# Reading a nanobody interface, one trial at a time

The target is a Hyphomicrobiales protein annotated as "RNA signal recognition particle", possibly a single domain: MFISGWVVPVPTDKREEFKKWAEVSVAFFKENGAIDAVNGWGDYVPDGQLTSLPMAVKLQPGETVVFGWIVWPDKETNDRTMQAMMVDPRFGPEQNPMPADGKRIIFGGFSLLNRM

The starting binder is a nanobody (VHH): EVKLVESGGGLVQPGGSLRLSCAASGSDLSGYIEGWYRQTPGKQRDLVADIFSDGKINYGDSVKGRFTISRDNTKNTVYLQMNSLKPEDTAVYYCYGLDWLFNPYWGQGTQVTVSS

Predicted structure:
Amino acid sequence: MFISGWVVPVPTDKREEFKKWAEVSVAFFKENGAIDAVNGWGDYVPDGQLTSLPMAVKLQPGETVVFGWIVWPDKETNDRTMQAMMVDPRFGPEQNPMPADGKRIIFGGFSLLNRM
Amino acid sequence: EVKLVESGGGLVQPGGSLRLSCAASGSDLSGYIEGWYRQTPGKQRDLVADIFSDGKINYGDSVKGRFTISRDNTKNTVYLQMNSLKPEDTAVYYCYGLDWLFNPYWGQGTQVTVSS
């Protein structure tokens, strides 16, 4: 199994706009074979001393940390789904984009080590 | 806002070569995929080539072995080297990307004409 995950700062007053984006994108991911897809709205996110999620994304006043991930059967399914997104009409240039700064998202892909 | 600008299109004889460039401006275009589609009049866009963030490269069947995609991260530019060009390669070539916020972006297109 393969996990794609991100941490992104989102304006706190844009929570509902983010939720709209997440509903469309999660539906698309699951249609294309995602096992699970979630987004978490920051509730308790410590500021840290040496490092933290807020530091990593350069969180600004009025923003909330979002932590999201997708569980895929394999990386190949993730890759094909990203290609399919390019031509899906739900994601055209006039669609409802994620309300976030693309420069401050951090993203990674992970091999699954364990799952209950 | 990300802005994609294609260059290098033109008229070339069969068997000739062209090199297309796609530069992103405004901010670094970083994301899951960067690449090229092409479109002939009255037809849907076809995948020519793309590069994933992990370095995986895909080619359309009709261009394998003749076209080479590459990326220069220092210039935020994607290149398409097109060799052994055929009249069937005549099309508008569009640069595209899927950024880390899952936004697809398309360039304006550059005309490639392969004709005697």

The site centers on a helical stretch of the target carrying Lys75, Asp79, Met82, Gln83, Met85 and Met86. Nearby lie Trp6 and Phe107 on strands, helical Trp21 and Phe29, and loop residues from Phe91 to Ile105.

All structures and binding effects here are computed estimates that only experiments could confirm. Numbering is sequential along each chain, with no antibody scheme. Every replacement is made in the binder, on the best design so far, called the baseline, and is carried forward only if its trial brings an improvement.

## Trial 1: G31K and W100Y

Gly31 in CDR1 has no steady contact, while Trp100 in CDR3 rests on the target's Ile105 and Phe107. Can I order this pair without worrying about losing binding?

Yes, predicted binding holds about steady, so the baseline stays. Lys31 finds no lasting partner, and Tyr100 keeps both contacts, suggesting that a smaller aromatic ring covers this patch adequately.

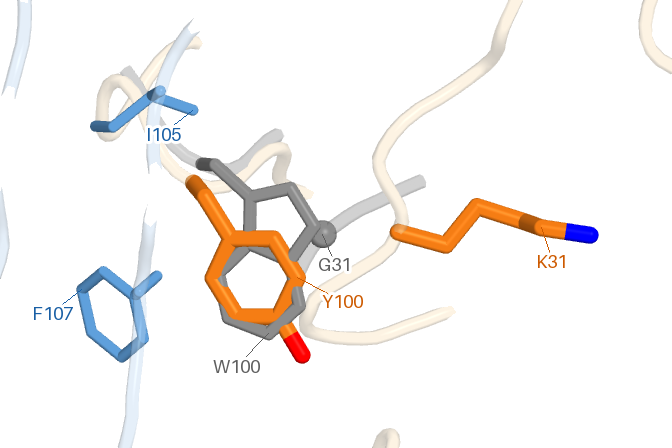
W100Y and G31K with target Ile105 and Phe107, showing old side chains in gray, new ones in orange and target residues in blue. Throughout, dashed lines are the polar contacts of just the one model drawn; the text goes by what most predictions agree on, which may be fewer bonds.

## Trial 2: I57A and L101A

Ile57 in CDR2 makes no lasting contact, and Leu101 in CDR3 lies against target Met98, Ala100, Gly102 and Ile105. True or false: this variant would outperform the baseline in binding.

False, it is predicted to underperform. Ala101 reaches only Met98, and Ala57 still has no partner. Lost packing or a change within the nanobody could be responsible; this pair cannot distinguish them.

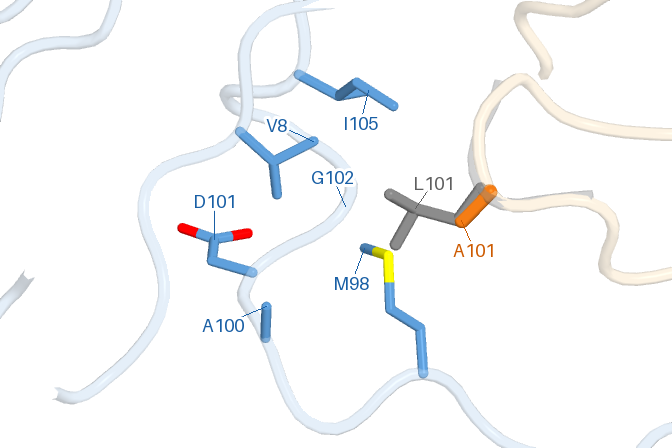
L101A beside target Met98, Ala100, Gly102 and Ile105.

## Trial 3: S27R and D54L

Ser27 in CDR1 grazes target Lys103. Asp54 in CDR2 forms a salt bridge with target Lys75, though it also sits near the like-charged Asp79. True or false: relative to the baseline, these replacements would favor binding.

False; the prediction is that they disfavor it. Arg27 now leans on Lys103, but Leu54 hardly reaches Lys75. Losing the salt bridge and pairing two positive side chains are both plausible costs.

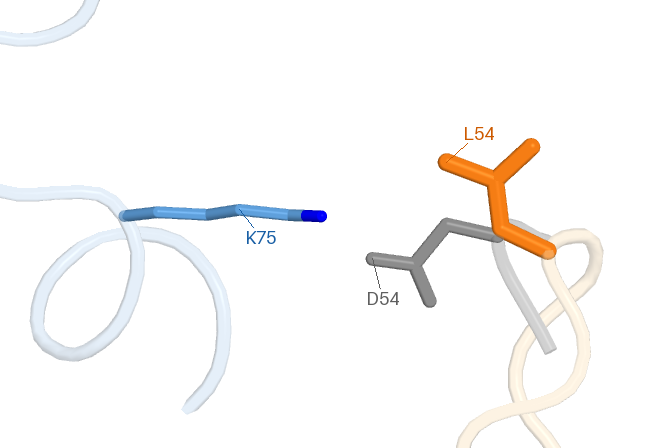
D54L next to target Lys75.

## Trial 4: S27T and D50F

Ser27 only brushes target Lys103, whereas Asp50 in CDR2 hydrogen-bonds to target Gln83. Can I order this variant without risking binding?

No, predicted binding drops sharply, and no reliable complex emerges. Exchanging a hydrogen-bond acceptor for a bulky ring seems the likelier cause, though neither replacement is tested alone.

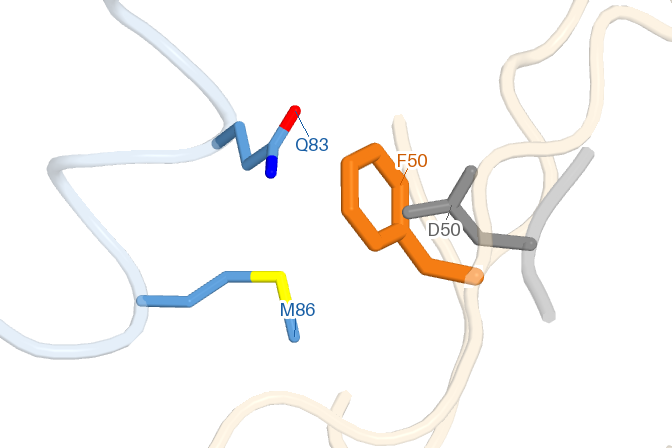
D50F with target Gln83 and Met86.

## Trial 5: F52D

Phe52 in CDR2 lies across target Asp79 and Gln83. True or false: the F52D variant would outperform the baseline.

False, it is expected to fall far short, with no dependable placement on the target. This single replacement removes a broad packing surface and probably brings a negative charge up against Asp79.

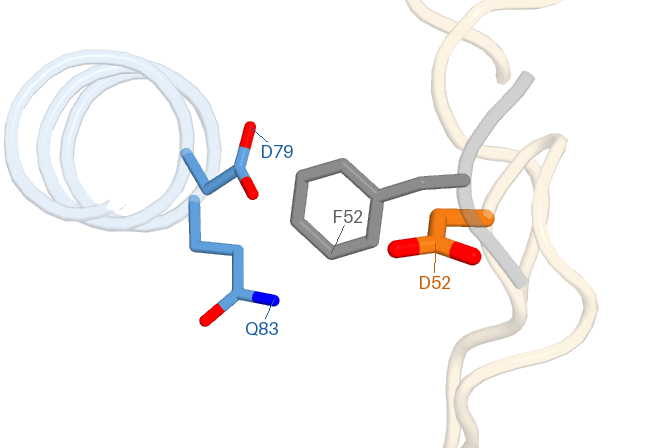
F52D near target Asp79 and Gln83.

## Trial 6: W100Y and L101A

Trp100 covers target Ile105 and Phe107, while Leu101 meets Met98, Ala100, Gly102 and Ile105. True or false: changing both would favor binding over the baseline.

False; modelled binding is essentially unaffected. Tyr100 retains both partners and Ala101 only Met98. The binder's Phe102 trades target Trp6 for Ser25, and its Asn103 reaches target Pro93, so small adjustments may offset the lost packing.

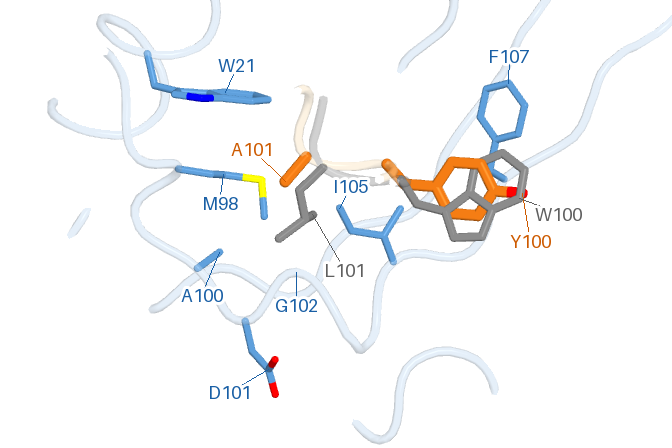
L101A and W100Y among target Met98, Ile105 and Phe107.

## Trial 7: N58T and Y96T

Asn58 in CDR2 just skims target Gln83, and Tyr96 at the base of CDR3 touches target Met86. Can I order this pair without fear of losing binding?

Yes, binding is predicted to improve, and this becomes the baseline. Thr58 hydrogen-bonds to Gln83, while the much smaller Thr96 still reaches Met86. The added bond is an attractive explanation, but either replacement could contribute.

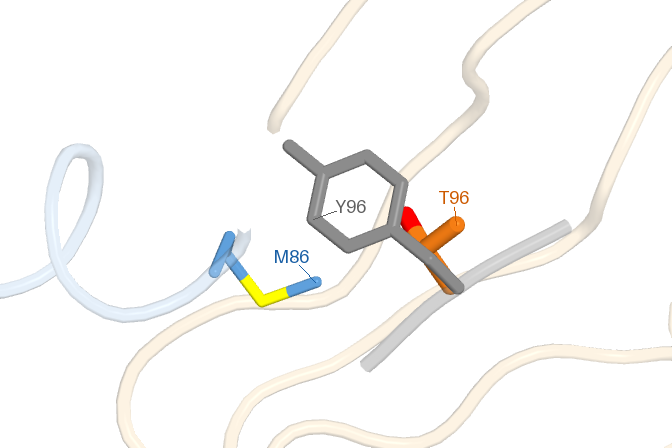
Y96T beside target Met86.

## Trial 8: L101A

Leu101 still contacts target Met98, Ala100, Gly102 and Ile105. True or false: L101A alone would outperform the baseline.

False, the two roughly tie in the prediction. Ala101 again keeps only Met98, so leucine's extra contacts appear dispensable. That casts suspicion on I57A in trial 2, although the baseline differed and contacts do not explain such an effect.

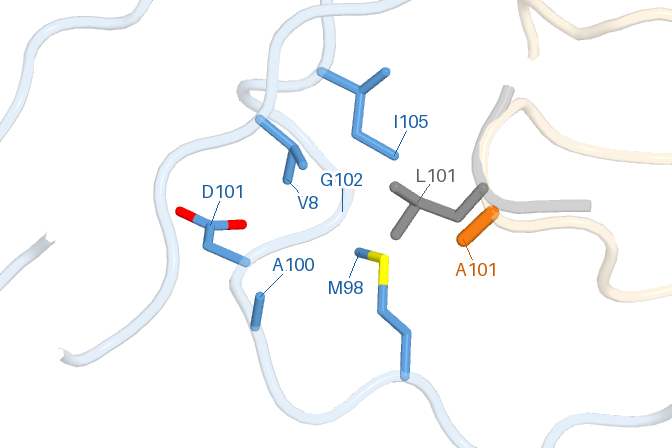
L101A with target Val8, Met98, Ala100, Gly102 and Ile105.

## Trial 9: K56Y and L98F

Lys56 in CDR2 makes a salt bridge with target Asp79, and Leu98 in CDR3 nestles among target Met82, Met85 and Met86. True or false: relative to the baseline, this pair would favor binding.

False; it strongly disfavors binding in the model. Tyr56 scarcely touches Asp79. Phe98 keeps all three methionines, but the binder's Phe102 loses target Trp6 and Trp21. The broken salt bridge, crowding by the larger ring, or both may be responsible.

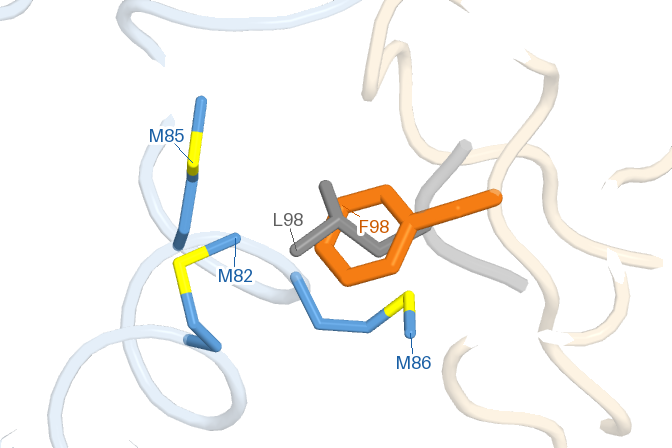
L98F among target Met82, Met85 and Met86.

## Trial 10: W100F and L101A

Trp100 sits on target Ile105 and Phe107, with Leu101 against the loop from Met98 to Ile105. Can I order this variant and keep binding?

Yes, computed binding stays about level, leaving the baseline unchanged. Phe100 preserves both contacts, and Ala101 holds just Met98. Position 100 apparently needs neither tryptophan's size nor a polar group on its ring.

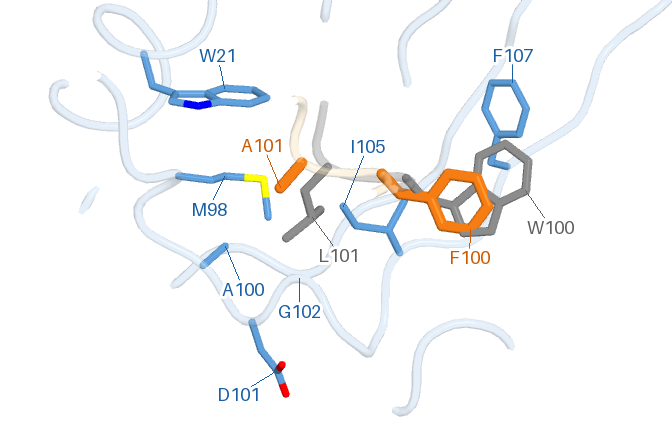
L101A and W100F near target Met98, Ile105 and Phe107.

## Trial 11: Y32I

Tyr32 in CDR1 presses against target Met82 and Phe107. True or false: the Y32I variant would outperform the baseline.

True, it is predicted to bind better and becomes the baseline. Ile32 keeps both partners, while the binder's Ile33 picks up target Met86 and its Trp106 loses that contact. A compact, nonpolar side chain may let CDR1 settle more snugly on this greasy surface.

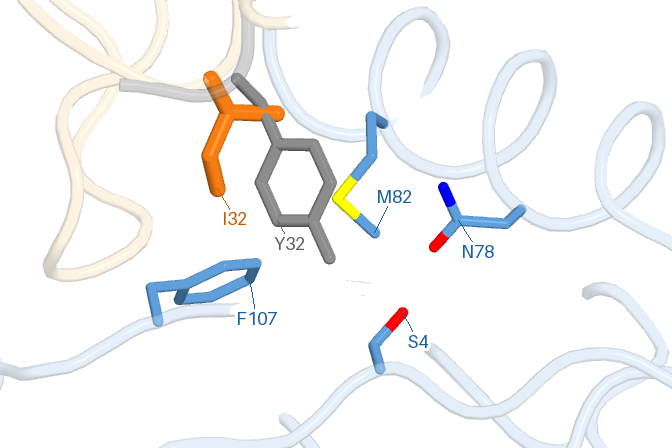
Y32I with target Asn78, Met82 and Phe107.

## Trial 12: T96V and L101F

Thr96 touches target Met86, and Leu101 contacts target Met98, Ala100, Gly102 and Ile105. True or false: these replacements would favor binding over the baseline.

False; they are predicted to weaken it greatly. Val96 keeps Met86 and Phe101 loses only Ala100, but binder residues Ile32, Ile33 and Trp100 each lose a partner. A ring at 101 may wedge the surfaces apart, though T96V cannot be cleared.

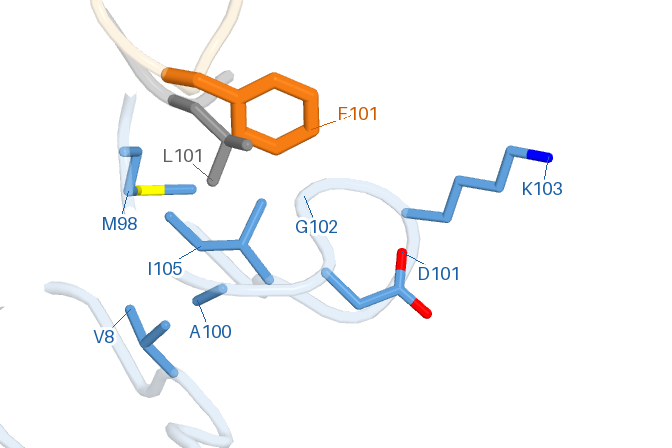
L101F beside target Met98, Ala100, Gly102 and Ile105.

## Trial 13: F52I and F102P

Phe52 covers target Asp79 and Gln83. Phe102 in CDR3 fills a pocket lined by target Trp6, Trp21, Phe29, Met82, Met85 and Phe107. Can I order this pair without losing binding?

No, predicted binding falls steeply, and the nanobody shifts. Ile52 only grazes its partners, Pro102 keeps just Phe29, Met82 and Met85, and the binder's Lys56 loses its salt bridge. Leu101 moves onto the target's two tryptophans, but that seems a poor substitute for the missing rings.

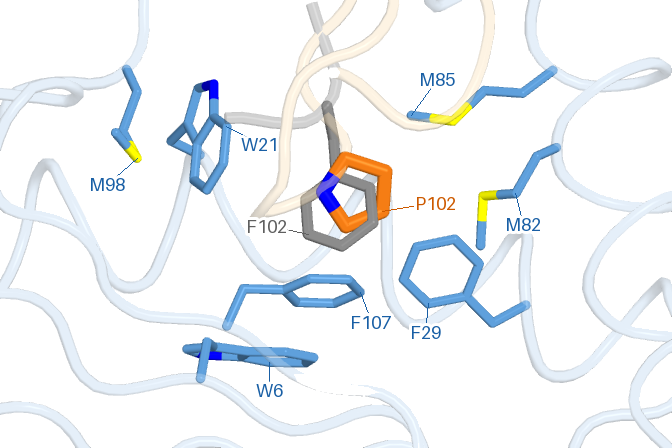
F102P amid target Trp6, Trp21, Phe29, Met82, Met85 and Phe107.

## Trial 14: I33K and D50K

Ile33 in CDR1 lies against target Met82, Gln83 and Met86, while Asp50 hydrogen-bonds to Gln83. True or false: this variant would outperform the baseline.

False, it is expected to do far worse, and no credible bound arrangement appears. Lys33 would probably bury a charge against methionines, and Lys50 cannot accept a hydrogen bond as aspartate does. Either could be disruptive.

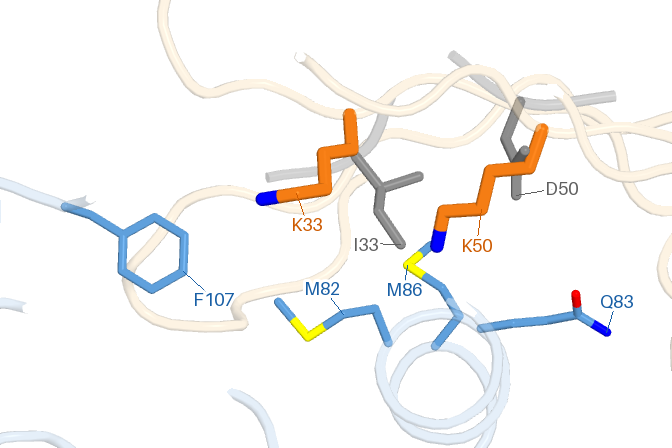
I33K and D50K with target Met82, Gln83 and Met86.

## Trial 15: I33L and N103T

Ile33 contacts target Met82, Gln83 and Met86, and Asn103 in CDR3 brushes target Pro97 and Met98. True or false: relative to the baseline, this pair would favor binding.

True, by the prediction, and both join the baseline. Leu33 keeps the same partners, while Thr103 settles on target Gly92 and Pro93. The binder's Tyr105 also reaches Pro93, and its Trp106 regains Met86. A closer fit along this loop may explain the gain, though the credit cannot be divided.

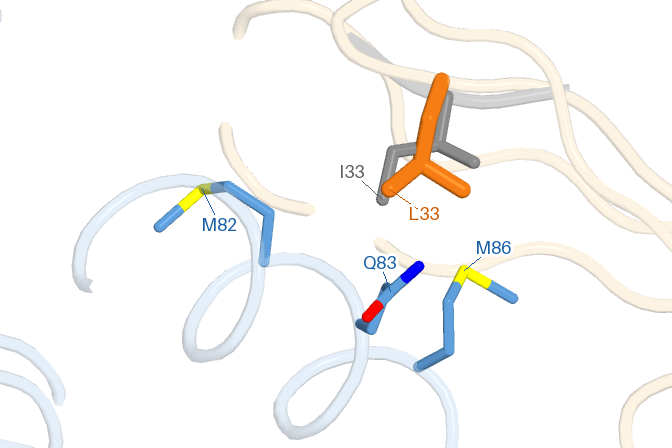
I33L against target Met82, Gln83 and Met86.

## Trial 16: P104Q and Y105K

In CDR3, Pro104 rests on target Met86, Phe91 and Gly92, and Tyr105 on target Pro93. Can I order this variant without sacrificing binding?

No, computed binding drops a long way. Gln104 adds hydrogen bonds to the target backbone at Met85, Met86, Asp88 and Phe91, but Lys105 has no stable contact. The binder's Thr103 loses Gly92, and its Trp106 loses a hydrogen bond to the Met86 backbone. The new bonds may not repay the loss of proline's rigidity and tyrosine's packing.

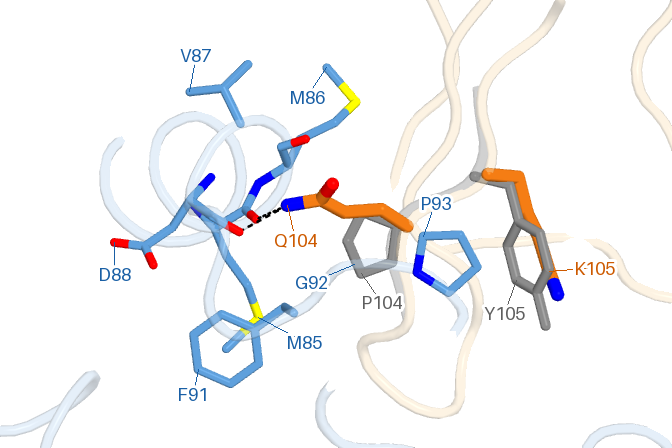
P104Q and Y105K near target Met85, Met86, Asp88, Phe91 and Pro93.

## What this target wants from a binder

The best design comes from trial 15 and carries Y32I, I33L, N58T, Y96T and N103T. It is predicted to bind far better than the starting nanobody, with a confidently modelled interface: EVKLVESGGGLVQPGGSLRLSCAASGSDLSGILEGWYRQTPGKQRDLVADIFSDGKITYGDSVKGRFTISRDNTKNTVYLQMNSLKPEDTAVYYCTGLDWLFTPYWGQGTQVTVSS

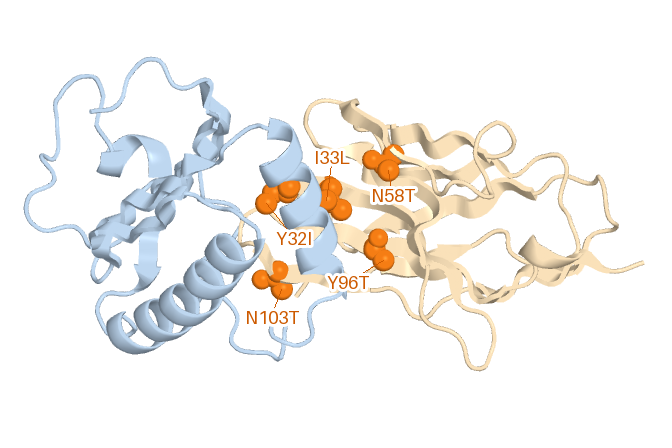
The final complex, with the target pale blue, the binder pale orange and side chains that differ from the start as orange spheres.

The predictions favor a close hydrophobic fit around the target's Met82, Met85 and Met86. On the binder, that means aliphatic Ile32, Leu33 and Leu98, with Phe102 in the aromatic pocket. Thr96 suffices beside Met86, and Thr103, Pro104, Tyr105 and Trp106 line the target from Met86 to Pro93. Position 100 accepts any of the three aromatics tried, and position 101 tolerates leucine or alanine.

Along the polar side, the predictions favor binder Asp50 and Thr58 hydrogen-bonding to target Gln83, with Phe52 lying over Asp79 and Gln83. Opposite charges pair binder Asp54 with target Lys75, and binder Lys56 with target Glu76 and Asp79.

The clearest thing to avoid is aspartate at binder position 52. Paired trials also caution against breaking the salt bridges, replacing Asp50, placing a charge at 33, adding rings at 98 or 101, and giving up Phe102 or the Pro104 and Tyr105 pair.